Student: A glutamate on one of the target's helices lies amid the site, facing a pair of arginines from my nanobody. The target is a MerR family transcriptional regulator from Micrococcales, possibly just one domain.

Target: MASSASGGRLFSISAVAELTGVGVQSLRQYEAHGLVTPSRSEGGTRLFSRRDIARLRRVRELVDVGANLASIGIILDLQDENTSLRNELRRTQ

Starting nanobody: QVQLVESGGGLVQPGGSLRLSCAASGFTISKYRMGWYRQAPGKQRELVARFNTLIPPYYADSVKGRFTISGDNAKNTVYLQMNSLKPEDTAVYYCNARDRFSDPNDDDGLYWGQGTQVTVSS

The two are predicted to dock like this:
């Protein structure tokens, strides 16, 4: 697997569905709600990174406990900001 | 090729105002967590403000009520409005971008500008 900010292996939506157990229509719905932003090939095909797959698993976990898609976006942002702020606190100590 | 270019720094008297700009290229700022950090000589870099997509912006306690972070998606630019400036605000100010969907513990998708000097003195 190649590594870079924009590199690494990319997956089709059908491959992601198999890897995550999330149906293709649900994956499109998550994208429509801004929960994941896959890249596009020149032909317009969705291409998901390993980072996208990891995020989709976080989304699925929250769906499974009953969160709606709008709330999931907020929860993920809050979790990430909490982690970031804890990291900043460690740097200043 | 990701680039962040800061501008708007300078010398200002205490109580004055400055507006910093961070023009981004190579990515869309709406997909990133955009922030401003500062570093004074001999001190560690500190987070000043972070613009968030779905939650309110973060501000360090030392700047709350005086500084405002905002974004202009059309110009792909993030701003830091700095009011009521104090000598303690003297530092190099850095724009920072982190992929909104990356792990905050991960350096992947993390970018820095070169910085712009802000000096607050009589």
């Amino acid at each position: 697997m190649a590594s870079s900010a924009s590199g690494g292996r990319l997956f089709s939506i059908s491959a992601v569905a198999e890897l995550t157990g999330v149906g293709v229509q649900s994956l499109r719905q998550y994208e429509a709600h801004g929960l994941v932003t896959p890249s596009r090939s020149e032909g317009g095909t969705r291409l998901f990174s390993r980072r996208d797959i990891a995020r989709l698993r976080r989304v699925r976990e929250l769906v499974d406990v009953g969160a709606n898609l709008a709330s999931i976006g907020i929860i993920l942002d809050l979790q990430d900001e909490n982690t970031s702020l804890r990291n900043e606190l460690r740097r200043t100590q | 090729q990701v680039q962040l270019v800061e501008s708007g720094g300078g010398l200002v008297q205490p109580g004055g105002s400055l507006r910093l700009s961070c023009a981004a290229s190579g990515f869309t700022i709406s997909k990133y967590r955009m922030g401003w950090y500062r570093q004074a000589p001999g001190k560690q870099r500190e987070l000043v403000a972070r613009f968030n997509t779905l939650i309110p912006p973060y501000y360090a306690d030392s700047v709350k009520g005086r500084f405002t972070i905002s974004g202009d998606n059309a110009k792909n630019t993030v701003y830091l409005q700095m009011n009521s400036l104090k000598p303690e605000d003297t530092a190099v100010y850095y724009c920072n971008a982190r992929d909104r969907f990356s792990d905050p513990n991960d350096d992947d998708g993390l970018y820095w500008g070169q910085g712009t000097q802000v000096t607050v003195s009589s």

How should I read this interface?

Tutor: That glutamate is E81, numbering sequentially along each chain rather than by an antibody scheme. The binder's CDR2 lies along its helix, while CDR3 also reaches the target's R51, R55 and the loop from G34 to T37. All structures and binding effects here are computed, not measured. Each variant is compared with the template, the best design so far.

Student: The binder's R100 forms a salt bridge with target D77 but sits near the like-charged R55. Does R100->K weaken binding?

Tutor: Yes, it is predicted to. Lysine only grazes target R55 and D80, and binder R33 switches its salt bridge from E81 to D80. The D77 bridge is gone, so it probably needs arginine's reach and broad charged tip.

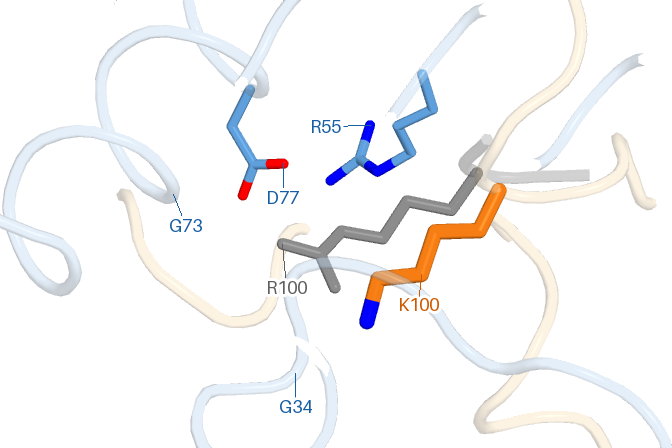
R100->K near target G34, R55, G73 and D77, with the old side chain gray, the new one orange and target residues blue. Each close-up shows one of several predicted models, with close polar atoms joined by dashes; a bond that most other predictions lack is treated as absent in the text.

Student: Binder S102 rests against target R51, and G109 has no steady contact. Is my colleague right that S102->G + G109->D binds more poorly?

Tutor: No, predicted binding is comparable. D109 gains a salt bridge to R51 while G102 nearly loses touch with it, so the effects may cancel. The template stays.

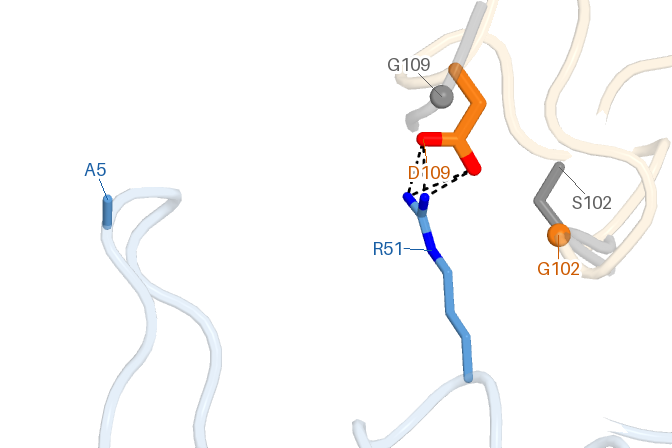
S102->G + G109->D, with target A5 and R51.

Student: Should I expect a boost from N52->T + F101->Y + S102->G? Besides S102 on target R51, N52 brushes E81, and F101 lies against L35, V36, T37 and R55.

Tutor: No, expect a decline. The variant cannot be placed reliably on the target, so no contacts tell us which change is responsible.

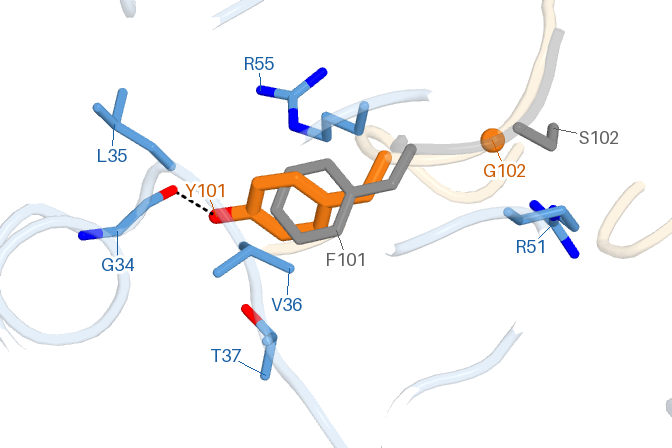
F101->Y and S102->G, with target G34, L35, V36, T37, R51 and R55.

Student: Does F101->L + D108->N make a weaker binder? It replaces that same ring, and an aspartate salt-bridged to target R51.

Tutor: No, modelled binding is about unchanged. L101 keeps target V36, T37 and R55 but not L35, and both N108 and binder S102 lose R51. That bridge seems dispensable here, though we keep the template.

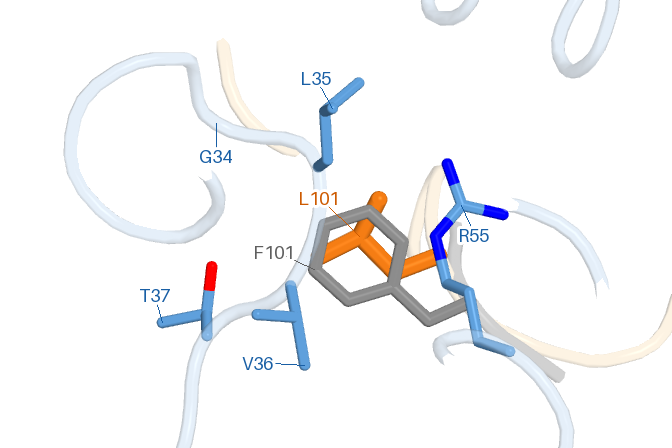
F101->L, with target G34, L35, V36, T37 and R55.

Student: My colleague thinks F101->Y + D108->Y, replacing the same ring and bridge, binds more poorly. What is your opinion?

Tutor: It is predicted to bind more strongly, and becomes the template. Y101 keeps the ring's contacts and adds a hydrogen bond to the target's G34 backbone, while Y108 lies against R51. Binder S102 leaves R51, and R33 trades E81 for D80. The extra bond and aromatic packing plausibly help, but neither tyrosine earns the credit alone, and Y101 also appeared in a weaker variant.

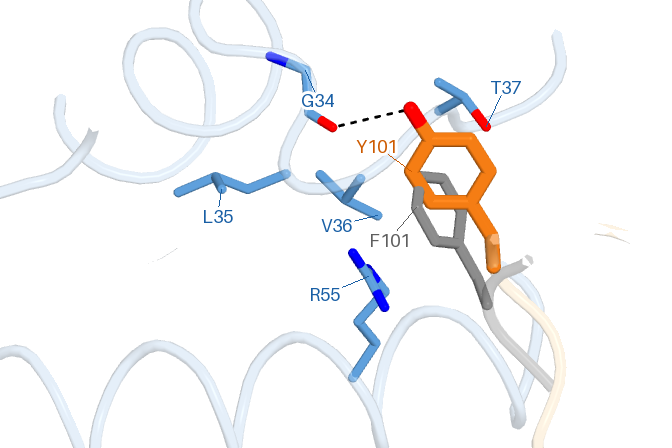
F101->Y, with target G34, L35, V36, T37 and R55.

Student: Y111, in the binder's CDR3, has no steady target contact. Should I expect Y111->T to boost binding?

Tutor: No, expect little change. Threonine makes no steady contact either, and although binder R50 loses its hydrogen bond to target S84, that seems to cost little. Y111 stays.

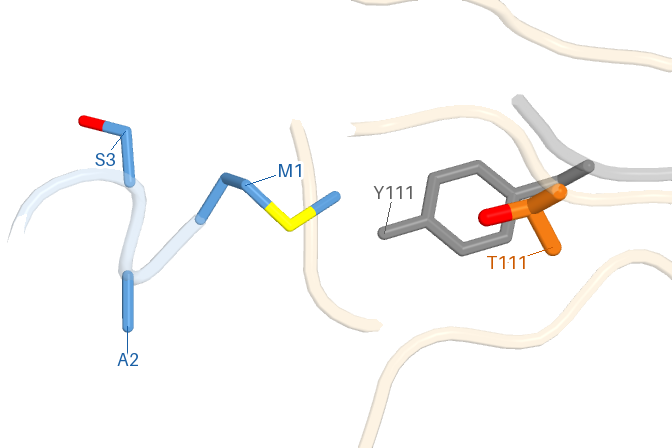
Y111->T, with target M1, A2 and S3.

Student: Along with that bond to target S84, R50 has a salt bridge to E81. Does R50->H weaken binding?

Tutor: Yes, greatly, in the prediction, and no dependable binding arrangement emerges. Histidine is shorter and mostly neutral, so with these neighbors it presumably cannot replace the bridge.

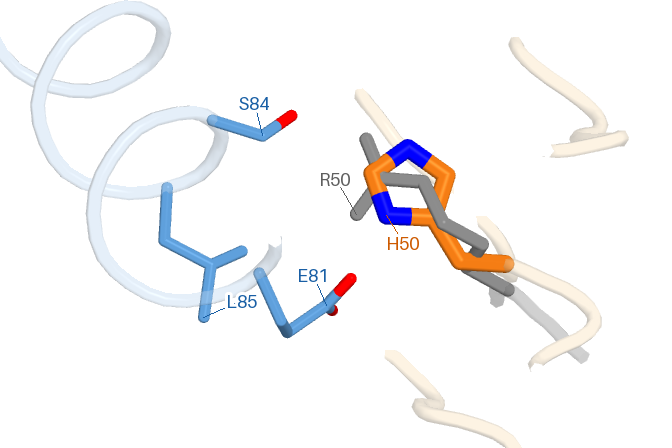
R50->H, with target E81, S84 and L85.

Student: R50->H + S102->T replaces that arginine and also the serine, which now just skims target D80. Is it poorer than the template, as my colleague thinks?

Tutor: The prediction sides with your colleague, though the drop is smaller than with H50 alone. H50 and binder N52 hydrogen-bond to target E81, and T102 rests on R51. But binder I55 loses E81, and Y101 loses L35 and V36. Threonine appears to compensate only partly.

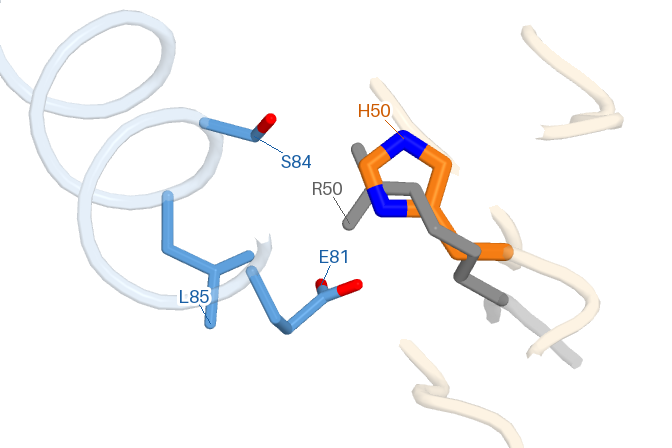
R50->H, with target E81, S84 and L85.

Student: Binder L54 covers target G73 and I74, its backbone bonding to D77. Y58 rests on L85, and N105 hydrogen-bonds to N87. Should I expect a boost from L54->A + Y58->L + N105->H?

Tutor: No, expect a steep decline, with no trustworthy model of the complex. Shrinking two side chains probably strips nonpolar contact from the helix, but the three effects cannot be separated.

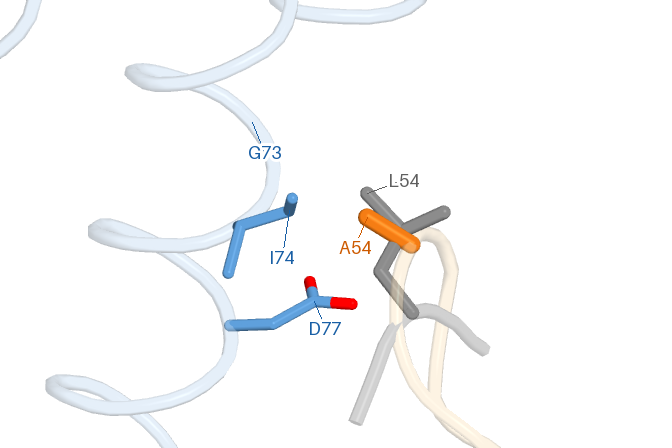
L54->A, with target G73, I74 and D77.

Student: Does R50->W + P104->A weaken binding? R50 holds target E81 and S84, and P104 sits against D80, T83 and S84.

Tutor: Yes, the predicted loss is large, and the binder finds no convincing position. Tryptophan brings bulk without charge to E81, and alanine loosens the loop. Either could be responsible.

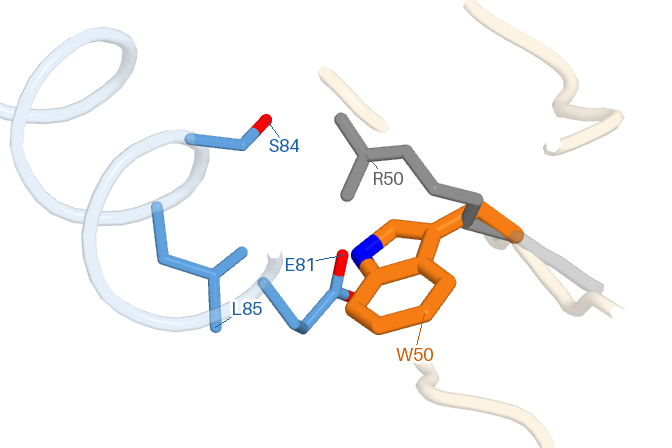
R50->W laid onto the template's pose, with target E81, S84 and L85.

Student: My colleague suspects that S102->T alone, at the serine skimming target D80, binds more poorly. Is that true?

Tutor: No, computed binding is stronger, and T102 joins the template. It only brushes target R51, and binder R50 loses its bond to S84, so contacts don't explain the gain. Perhaps the branched side chain steadies CDR3.

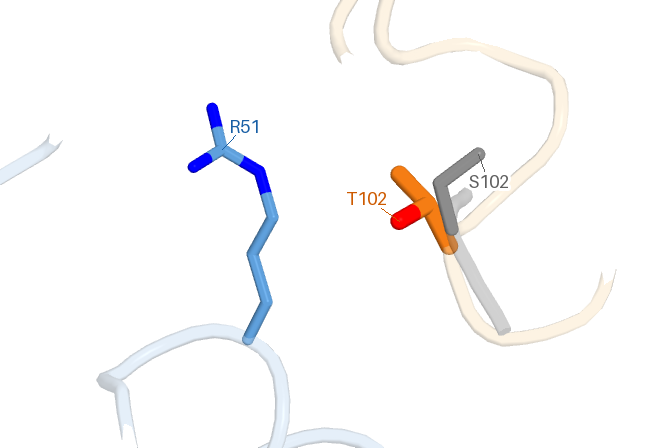
S102->T, with target R51.

Student: Binder P104 now lies against target D80 and T83. Should I expect P104->A by itself to help?

Tutor: No, expect a sharp decline, with no reliable placement. This isolates the proline, whose ring likely both fits the helix surface and holds CDR3 in shape.

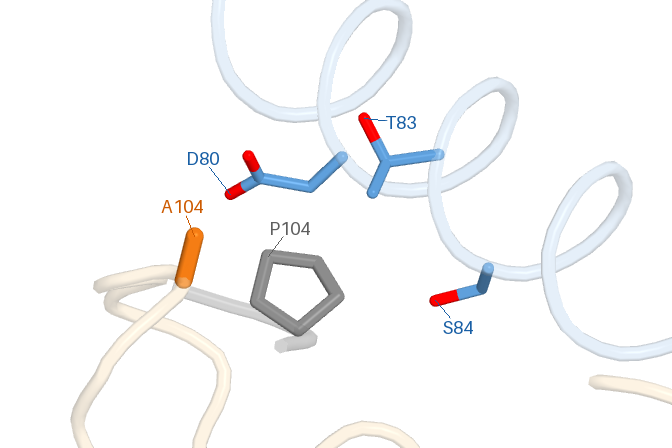
P104->A laid onto the template's pose, with target D80, T83 and S84.

Student: Does K31->N + R50->H + N52->H make a weaker binder? K31 has no steady contact, R50 bridges to target E81, and N52 hardly reaches it.

Tutor: No, a stronger one by prediction, and all three changes enter the template. Both histidines press against E81 and hydrogen-bond to it, while N31 stays out of contact. The binder's L47 and R100 gain backbone hydrogen bonds to target E88 and R55, and Y101 gains packing against G34, though Y37 loses E88 and R33 its packing on D80. Since H50 fared worse beside N52, the histidines may work as a pair, but a role for N31 cannot be excluded.

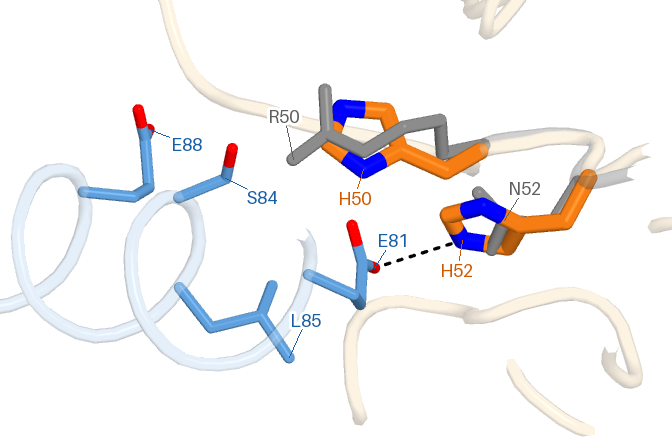
R50->H and N52->H, with target E81, S84, L85 and E88.

Student: Binder R100 now has that backbone bond to target R55 as well as its D77 bridge. Is my colleague right that R100->P binds more poorly?

Tutor: Yes, far more poorly in the model, which settles on no clear complex. Proline removes the charge and the backbone NH and may distort the loop. As with lysine, losing the D77 bridge is a likely cost.

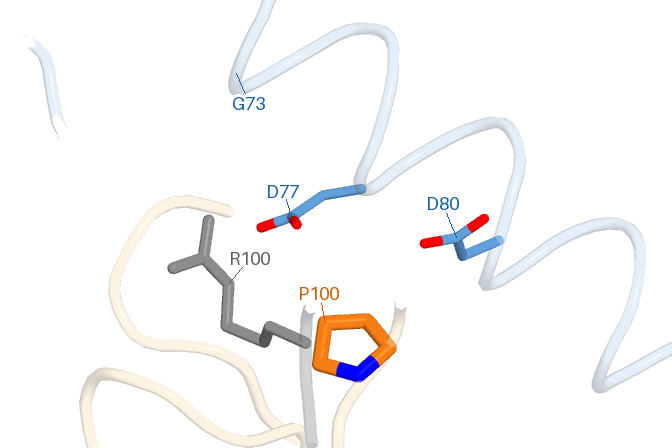
R100->P laid onto the template's pose, with target G73, D77 and D80.

Student: Should I expect a boost from Y32->N + T102->G + Y108->D? Binder Y32 has no steady contact, while the other two lean on target R51.

Tutor: No, expect a large decline, and the placement becomes uncertain. Aspartate could in principle pair with R51 again, but two side chains packed against it are gone and glycine adds flexibility. Y32 might also support the loops, so the cause remains open.

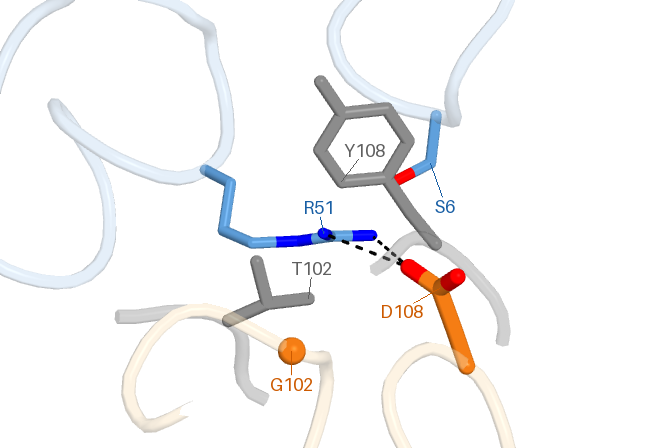
T102->G and Y108->D, with target S6 and R51.

Student: Binder I55 nestles among target D77, L78 and E81. Does I55->Y weaken binding?

Tutor: Yes, severely, according to the prediction, leaving no credible binding arrangement. A long aromatic side chain probably cannot fit where compact isoleucine meets the helix.

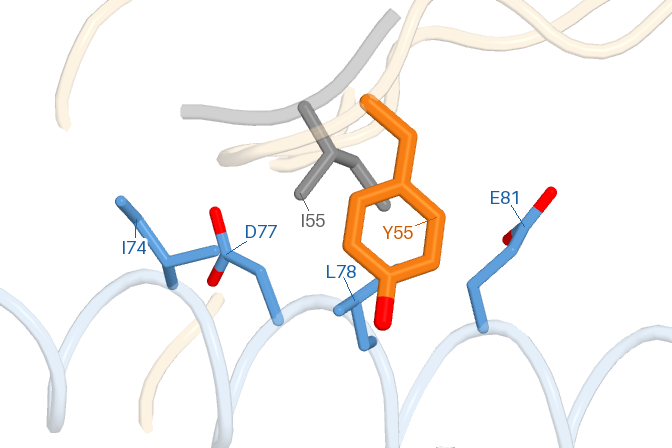
I55->Y laid onto the template's pose, with target I74, D77, L78 and E81.

Student: And I55->F, at the same spot among target D77, L78 and E81? My colleague expects poorer binding than the template's.

Tutor: The prediction agrees: far weaker, again without a reliable placement. Phenylalanine lacks tyrosine's hydroxyl, so the ring's size and shape are the likelier problem.

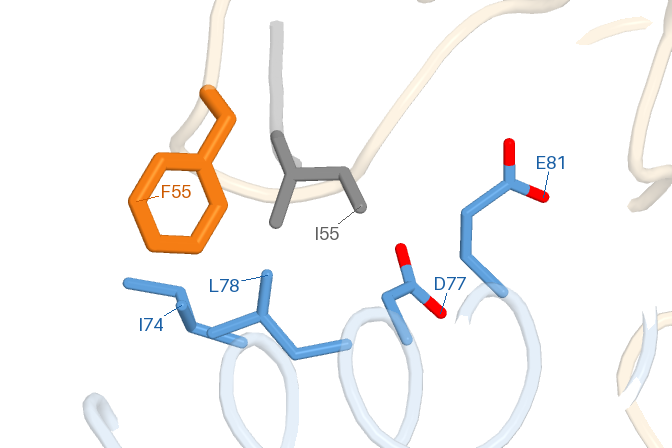
I55->F laid onto the template's pose, with target I74, D77, L78 and E81.

Student: Which design comes out best overall?

Tutor: The one carrying K31->N + R50->H + N52->H + F101->Y + S102->T + D108->Y. It is predicted to bind far better than the start, with a confidently modelled interface.

Final nanobody: QVQLVESGGGLVQPGGSLRLSCAASGFTISNYRMGWYRQAPGKQRELVAHFHTLIPPYYADSVKGRFTISGDNAKNTVYLQMNSLKPEDTAVYYCNARDRYTDPNDDYGLYWGQGTQVTVSS

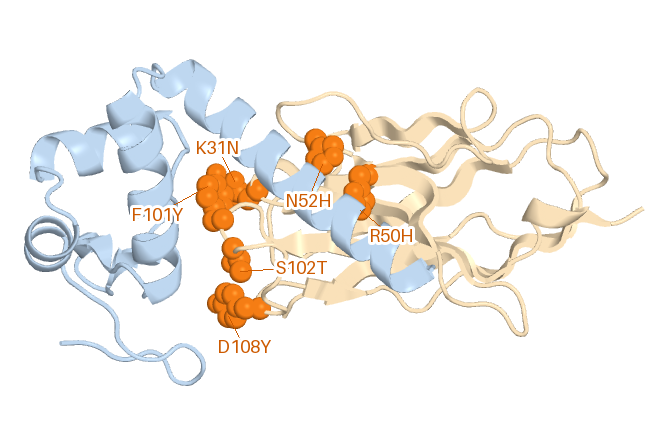
The whole final complex, with the target pale blue, the binder pale orange and side chains that differ from the start as orange spheres.

Student: So what does this target want from a binder?

Tutor: The predictions favor hydrogen-bond donors at target E81, best supplied here by binder H50 and H52 together, and an arginine at binder position 100 for target D77. They favor compact isoleucine at binder position 55 against target L78, and proline at 104 against D80 and T83. The best design also keeps L54, Y58 and N105 along that helix, though none was varied alone.

Elsewhere, they favor binder Y101 against the target's G34 to T37 loop, with T102 and Y108 against R51, where D106 supplies a salt bridge in the final model. They argue against aromatic rings at binder position 55, lysine or proline at 100, alanine at 104, and histidine at 50 without its accompanying changes.